Engineer: The target is a flavin reductase family protein from Pseudomonadota.

Target sequence: MLAAAISSCTLYSSPTMSLSSTAIEPRRFREALGHYASGITVITSHIEGEPIGFTCQSFHSVSMSPPLVSFSVMTNSASYPKIRRAGRFTVNILSDEQVRISNQFAQRGADKWHDVEWQKSPLGNPIIAGSLHWLDCEIHAEHPAGDHLIVIGEVKALNLQEGASTQPLLYFKGQYRNIAAHGAV

Starting minibinder: MSEEDRELFQEIFEDAVDKVKEGYTPAEALEEAAISFNIGDGGMSDEQPDALLEFYKEKMEEYLSQ

The predicted pose of the binder on its target:
Amino acid sequence: MLAAAISSCTLYSSPTMSLSSTAIEPRRFREALGHYASGITVITSHIEGEPIGFTCQSFHSVSMSPPLVSFSVMTNSASYPKIRRAGRFTVNILSDEQVRISNQFAQRGADKWHDVEWQKSPLGNPIIAGSLHWLDCEIHAEHPAGDHLIVIGEVKALNLQEGASTQPLLYFKGQYRNIAAHGAV
Amino acid sequence: MSEEDRELFQEIFEDAVDKVKEGYTPAEALEEAAISFNIGDGGMSDEQPDALLEFYKEKMEEYLSQ
């Protein structure tokens, strides 16, 4: 029984058991990752009189002490070199009323800040009006990871007040989602 | 155009083809696919270069002619 199971594992690690790390098709990988529901953020910064921002799904917590967060960004990002030079950024966690904001900061083009109301964070970064919460960060570290950089920020200030909406903007399988209404709890 | 850009542009084009099959125009499909890519799969680009548009026009025209 055990010998047969071991033989099955070793013998049947054969051609039908692909070396999937080298054969994983990018579209299938993206599709698989889309099953992990997330919130949506806009990462913002400000340098030399220029506000900077881009929409980001890859936000995660990293550490409690010190308080660290992360996002990842492609190595060919147009925005991140500017944020790196600033050395700071704000994470704007989007509410379910901010699909337009999410799309606008994910779009190609120079008009990202059209009709966007914002105020300065303690570090001088844009806090986008209507955001559910915000985290104001200094860049702590960068780690190359394939075709991306993992950017670590140390949180220096954060939003202690509730926004106008208590519901997040969600993303699942390439589509925006909202928390379903379950009635009073 | 770098090989990394070509691979990225190809992924965006393939997603756009799926949207065209769902009834989007080619222009709508490009915008939706580029937004979805920028939001959703671990890639973070806040701009698509003009090279993407030229790549896309060529590839989409080729696709539609088949």
């Amino acid at each position: 029984m055990l010998a047969a199971a071991i033989s099955s594992c070793t013998l049947y690690s054969s051609p039908t058991m692909s070396l999937s790390s080298t054969a994983i098709e990018p579209r299938r990988f993206r599709e698989a990752l889309g099953h992990y529901a997330s919130g949506i953020t806009v990462i913002t910064s400000h340098i030399e009189g220029e506000p900077i921002g881009f929409t980001c799904q890859s936000f995660h917590s990293v550490s409690m002490s010190p308080p660290l967060v992360s996002f990842s960004v492609m190595t060919n990002s147009a925005s991140y070199p500017k944020i790196r030079r600033a050395g700071r950024f704000t994470v704007n966690i989007l509410s379910d009323e901010q699909v337009r904001i999410s799309n606008q900061f994910a779009q190609r083009g120079a008009d990202k800040w059209h009709d966007v109301e914002w105020q300065k964070s303690p570090l001088g970064n844009p806090i986008i009006a209507g955001s559910l919460h915000w985290l104001d960060c200094e860049i702590h570290a960068e780690h190359p990871a394939g075709d991306h950089l993992i950017v670590i920020g140390e949180v220096k200030a954060l939003n202690l007040q509730e926004g106008a909406s208590t519901q997040p903007l969600l993303y699942f399988k390439g589509q925006y989602r909202n928390i379903a209404a379950h009635g009073a709890v | 155009m770098s090989e990394e850009d070509r691979e990225l542009f190809q992924e965006i084009f393939e997603d756009a083809v799926d949207k065209v099959k769902e009834g989007y125009t080619p222009a709508e499909a490009l915008e939706e696919a580029a937004i979805s890519f920028n939001i959703g799969d671990g890639g973070m680009s806040d701009e698509q270069p003009d090279a993407l548009l030229e790549f896309y026009k060529e590839k989409m025209e080729e696709y539609l002619s088949q």

Analyst: Every structure and binding outcome here is a computational prediction, not a measurement.

Engineer: Is the binder substitution I39W an upgrade over the starting design?

Analyst: No, it's a predicted downgrade. I39, in the binder's second helix, nestles against target T55, A106, Y171 and Y176. With tryptophan, the binder has no reliable placement on the target. The much larger ring may not fit the space isoleucine fills. The starting design remains the parent, the one we build on.

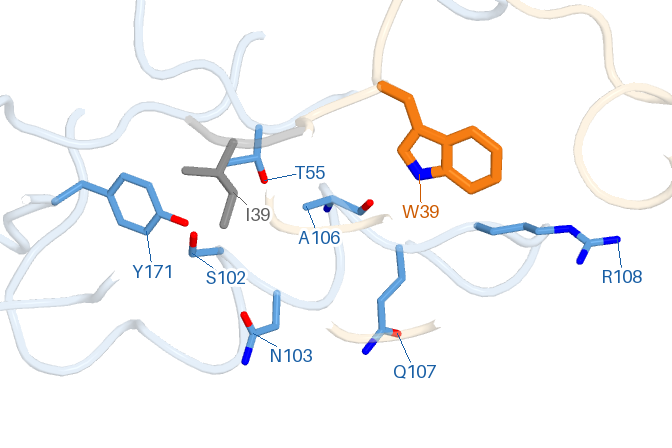
Binder I39W near target T55, A106 and Y171, with the old side chain gray, the new one orange and target residues blue. In every panel, a dashed line is a polar contact in that particular model; the text counts only contacts that most of the models share.

Engineer: Does the variant with I35F and M44L show enhanced affinity?

Analyst: No, predicted affinity is diminished. Binder I35, also in the second helix, rests on target A106 and Q107, while the binder's loop residue M44 grazes target S77. The variant's pose is uncertain. Phenylalanine could crowd its neighbours, but either substitution might be responsible.

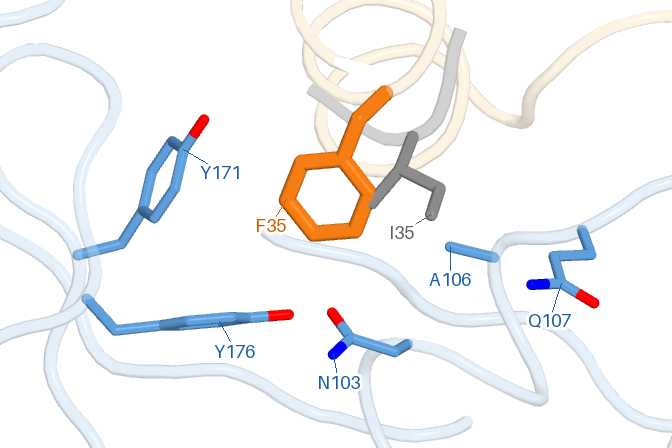
Binder I35F with target N103, A106 and Q107.

Engineer: True or false: G43Y with D50E would cost some binding.

Analyst: False; predicted binding is retained. In the binder's loop, G43 only brushes target M74, whereas Y43 lies against target F54 and V73 and hydrogen-bonds to the backbone of T55. Binder position 50, in the third helix, makes no lasting contact either way. The added contacts bring no clear benefit, so the parent stays.

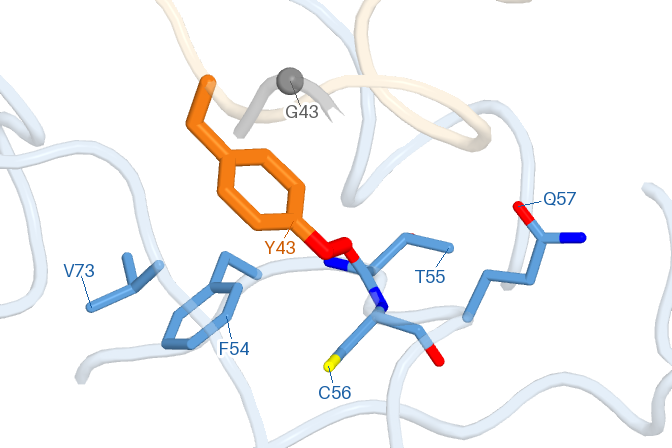
Binder G43Y with target F54, T55 and V73.

Engineer: Is G43H with E47Q an upgrade?

Analyst: No, it's a sideways move in the predictions, and isn't kept. H43 skims target F54 as well as M74, and binder loop position 47 stays disengaged. Elsewhere, binder D46 settles against target A78 and binder L52 against target R108, while binder D15 loses its salt bridge to target R30. These changes may offset one another.

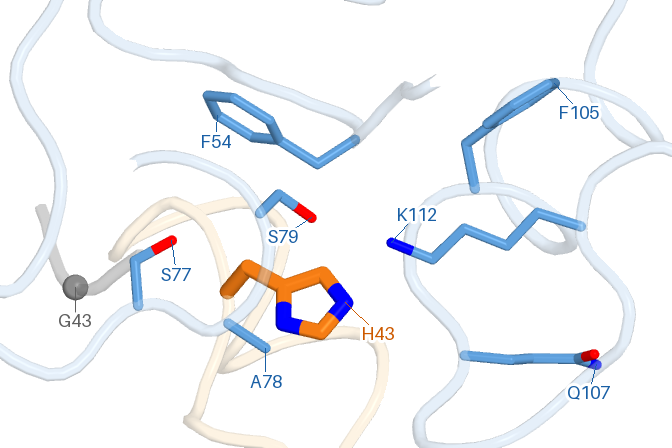
Binder G43H with target F54, S77 and A78.

Engineer: Do I35S and I39Y together enhance affinity?

Analyst: No, computed affinity falls. The parent's isoleucines cover target T55, A106, Q107, Y171 and Y176, and the variant finds no dependable pose. Serine offers less nonpolar surface and tyrosine needs more room, so either could spoil that fit.

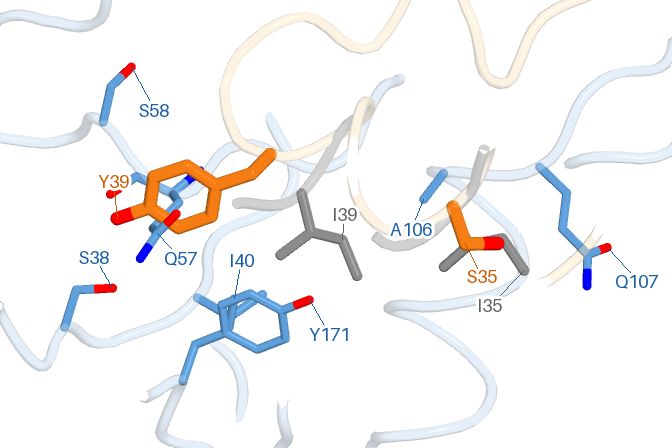
Binder I39Y and I35S, overlaid on the parent's pose, with target A106, Q107 and Y171.

Engineer: True or false: E14R with I39T would weaken binding.

Analyst: True, the prediction is weaker binding, with no trustworthy pose. Binder E14, in the first helix, lies against target R27, where arginine could bring charge repulsion. Threonine at binder position 39 is branched like isoleucine, but smaller and more polar, perhaps a poorer partner for the target's tyrosine rings. The effects can't be separated here.

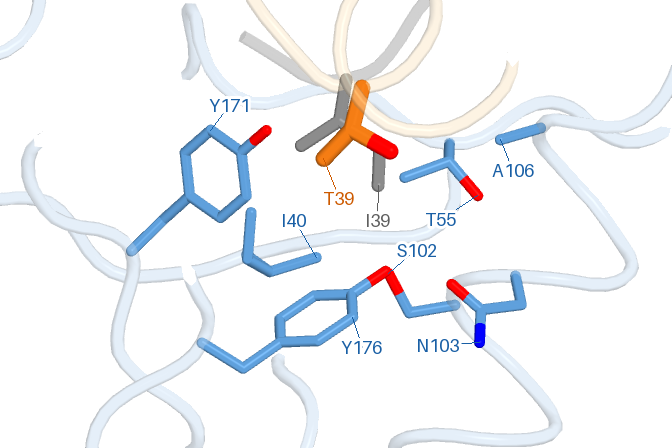
Binder I39T with target T55, A106, Y171 and Y176.

Engineer: Is D46P an upgrade over the parent?

Analyst: No, it's a modelled downgrade. Binder D46 sits in the loop, only lightly touching target A78, Q107 and R108, and the proline variant can't be placed with confidence. Such faint contacts don't explain the loss. Proline restricts the backbone and removes its amide hydrogen, so it may disturb the loop's shape.

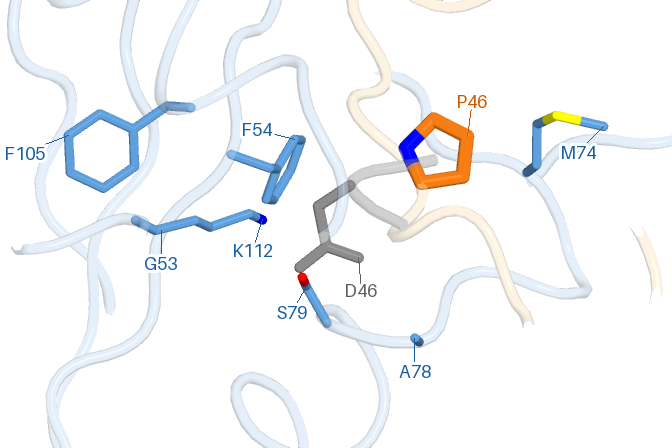
Binder D46P with target F54, A78 and K112.

Engineer: Does pairing D15P with L53F enhance affinity?

Analyst: No, expected affinity is diminished, and the pose is unresolved. In the parent, binder D15 forms salt bridges with target R27 and R30, while binder L53 has no consistent partner. Proline removes that charge and may distort the first helix, though L53F could also contribute.

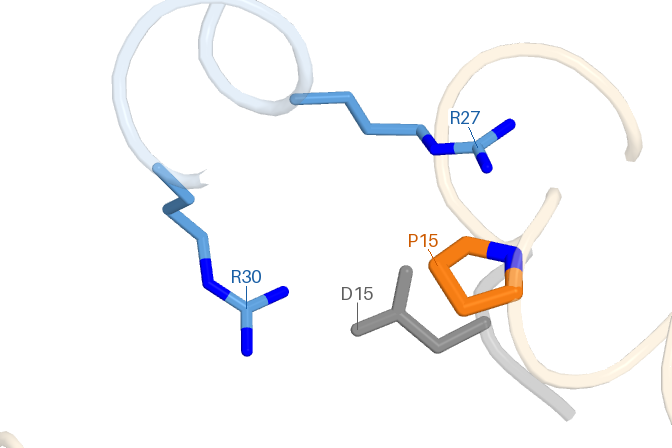
Binder D15P, overlaid on the parent's pose, with target R27 and R30.

Engineer: True or false: I39E would cost the binder some of its grip.

Analyst: True, it's predicted to lose binding. Isoleucine's packing against target T55, A106, Y171 and Y176 gives way to an uncertain pose. A likely reason is that burying glutamate strips water from its charge, with no positive partner among those residues to compensate.

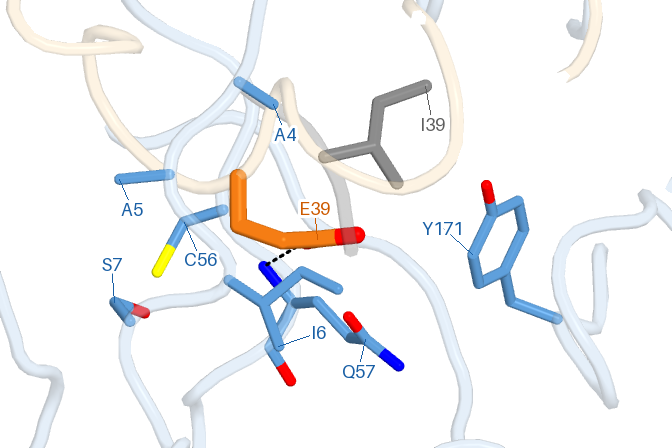
Binder I39E with target C56, Q57 and Y171.

Engineer: Is I39L with E47M an upgrade?

Analyst: No, it's a predicted downgrade, without a convincing pose. Binder E47 has no regular target contact in the parent, which casts suspicion on I39L without isolating it. Leucine matches isoleucine's size but branches farther from the backbone, so it may meet the same target surface less snugly.

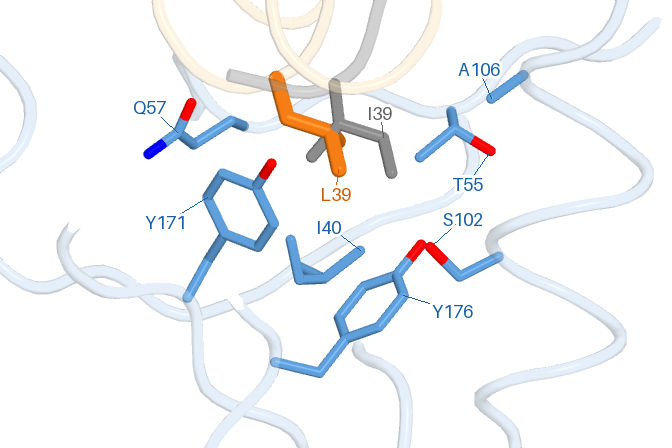
Binder I39L with target T55, A106, Y171 and Y176.

Engineer: Does I39V alone show enhanced affinity?

Analyst: No, modelled affinity is diminished. Valine keeps isoleucine's branching and nonpolar character and is just one carbon smaller, yet the binder no longer has a clear placement. I infer that the patch around target Y171 and Y176 needs a close match in shape as well as chemistry.

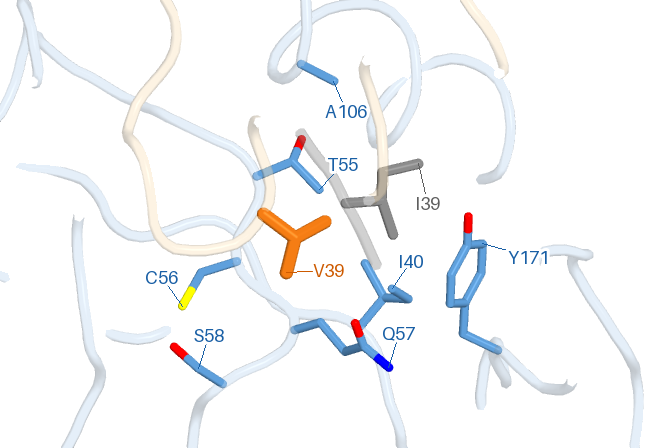
Binder I39V with target T55, Q57, A106 and Y171.

Engineer: True or false: I39D with D50E would sacrifice some binding.

Analyst: True, computed binding drops, and no reliable pose emerges. Aspartate puts a short, charged group where isoleucine supplied nonpolar packing. Binder D50 has no stable contact to lose, and D50E was tolerated alongside G43Y, so I39D is the likelier cause.

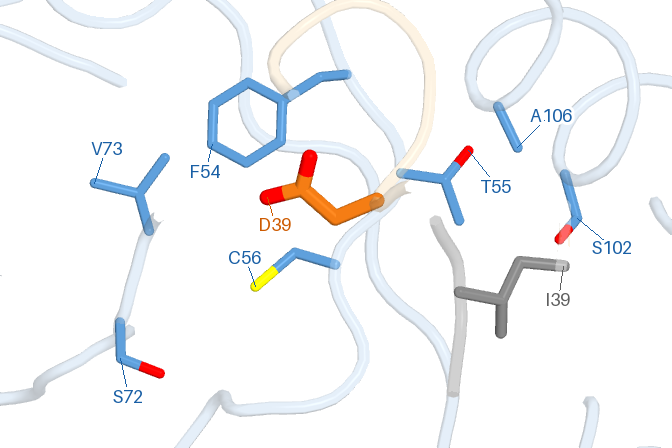
Binder I39D, overlaid on the parent's pose, with target T55, S102 and A106.

Engineer: Is L53D an upgrade?

Analyst: Yes, it's a predicted upgrade. L53, in the binder's third helix, makes no sustained contact, but D53 forms a salt bridge with R108 in a target loop. Supplying an opposite charge within reach of that arginine plausibly explains the gain. This variant becomes the parent.

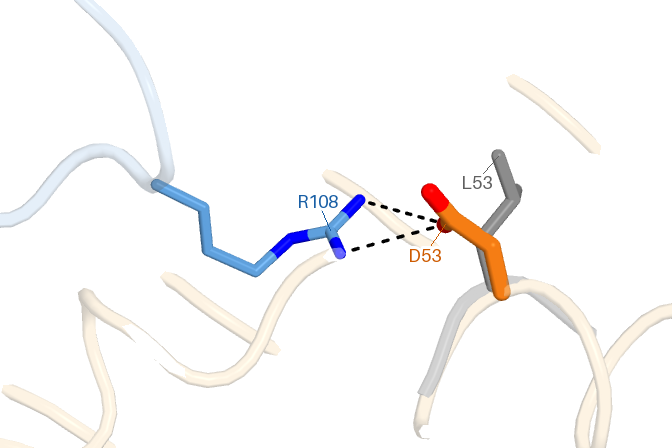
Binder L53D with target R108.

Engineer: Does D46E enhance affinity over this parent?

Analyst: No, predicted affinity is comparable. In this parent, binder D46 forms a salt bridge with target K112. The longer glutamate keeps the charge but only brushes target G109 and A110. That bridge therefore seems to contribute little. D46 stays.

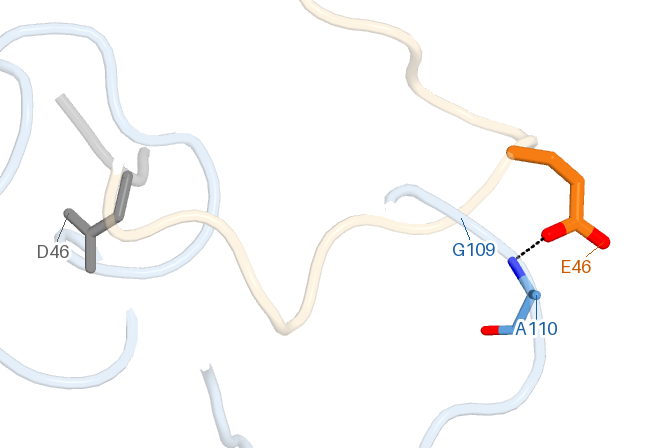
Binder D46E with target G109 and A110.

Engineer: True or false: D41N with M44F would cost some binding.

Analyst: False; it gains predicted binding. D41, in the binder's second helix, has a hydrogen bond with target H148 involving the backbone. N41 also hydrogen-bonds to H148, and both rests against target M74 and bonds to it backbone to backbone. Binder M44 grazes target A78 and S79, while F44 makes similarly light contact with target M74, N76, S77 and A78.

The pose also shifts. Binder F37 moves from target R30 to M74, binder S45 gains a hydrogen bond between its backbone and that of target N76, and binder E14 leans on target R27. Better seating around target M74 may explain the gain, but neither substitution can be credited alone. Both enter the parent.

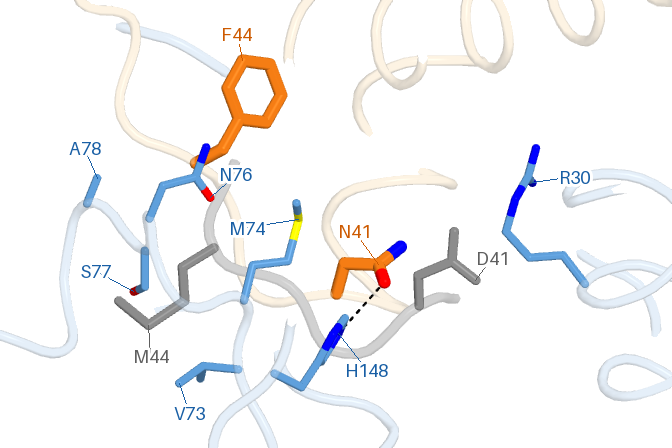
Binder D41N and M44F with target M74, N76, A78 and H148.

Engineer: Is E4L an upgrade?

Analyst: No, it's a modelled sideways move. E4, in the binder's first helix, has no persistent contact, and leucine just reaches target M74, T75, N76 and D147. Binder E14 also comes close to the like-charged target E25. The glancing contacts may be too slight to help, or be offset by repulsion. The parent keeps E4.

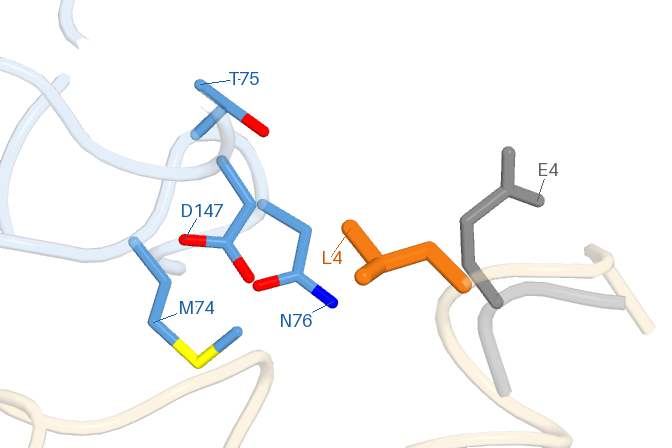
Binder E4L with target M74, T75, N76 and D147.

Engineer: Does the variant with L8I and G40R show enhanced affinity?

Analyst: Yes, predicted affinity is enhanced, and it becomes the parent. Position 8, in the binder's first helix, sits against target M74 with either side chain. In the second helix, G40 hardly reaches target Q57, whereas R40 lies against target R30 despite their shared positive charge. Binder N41 also gains packing with target H148. Meanwhile, binder E11 and E14 lose their packing with target P26 and R27 respectively, and binder D15 loses its salt bridge to R27.

Arginines can stack, so the added packing may outweigh the repulsion and the lost contacts. The contacts don't settle that, and neither substitution is tested alone.

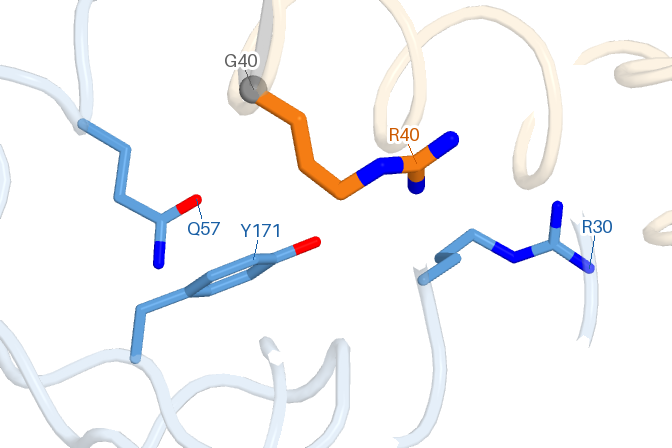
Binder G40R with target R30, Q57 and Y171.

Engineer: True or false: I39P with D53E would reduce binding.

Analyst: True, and the predicted loss is large, with no credible pose. In the parent, binder I39 fits against target T55, Y171 and Y176, and its backbone hydrogen-bonds to that of target Q57. Proline could disrupt both the packing and the backbone geometry. Glutamate at binder position 53 keeps the charge, but its extra length could alter the salt bridge to target R108. Their shares of the loss are unknown, and neither is kept.

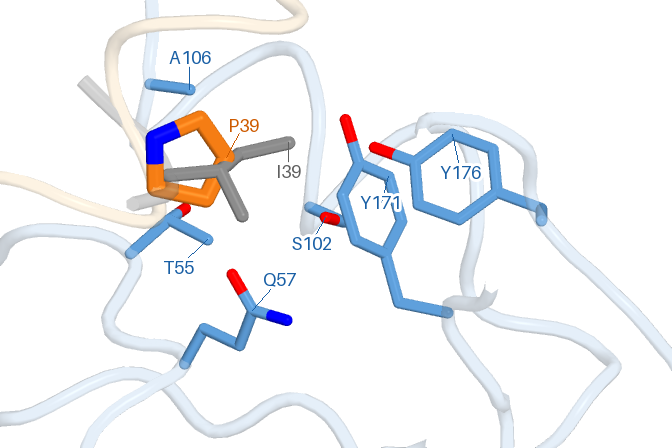
Binder I39P with target T55, Q57, Y171 and Y176.

Engineer: Which design comes out best overall?

Analyst: The one carrying L8I, G40R, D41N, M44F and L53D. It ranks far above the start in predicted binding, and its interface is confidently modelled.

Best design: MSEEDREIFQEIFEDAVDKVKEGYTPAEALEEAAISFNIRNGGFSDEQPDALDEFYKEKMEEYLSQ

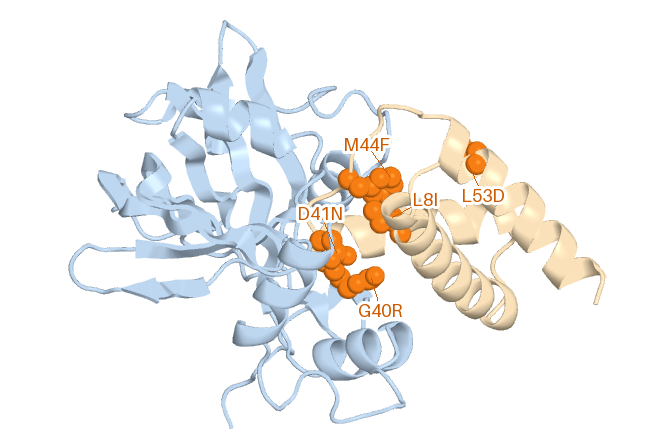
The whole final complex, with the target pale blue, the binder pale orange and side chains that differ from the start as orange spheres.

Engineer: What does this target want from a binder?

Analyst: The predictions favor an interface centred on the binder's second helix, with isoleucine at 39 against target T55, Y171 and Y176. Beside it, nonpolar binder I35 covers target N103, A106 and Q107, while polar binder S36 and N38 hydrogen-bond to target Y171 and the A106 backbone, respectively, though those last two positions go untested.

They also favor aspartate at binder position 53 facing target R108, the only gain traced to a single substitution. Binder E31 pairs with that arginine too, and binder A34 and L52 pack around it. Acidic binder E11 and D18 similarly meet target R30 and R27. Around target M74, the favored design places nonpolar I8 and F37, with binder N41 and S45 making backbone hydrogen bonds to target M74 and N76. The support for binder N41 with F44, and for I8 with R40, applies to them as pairs.

Above all, the predictions argue against replacing binder I39: larger, smaller and charged side chains each fare worse alone, as does every combination that changes it. They also discourage proline at binder position 46 and, less conclusively, proline at 15 or replacements for I35. Extra contacts from binder positions 4 and 43 bring no clear predicted gain in the variants tried.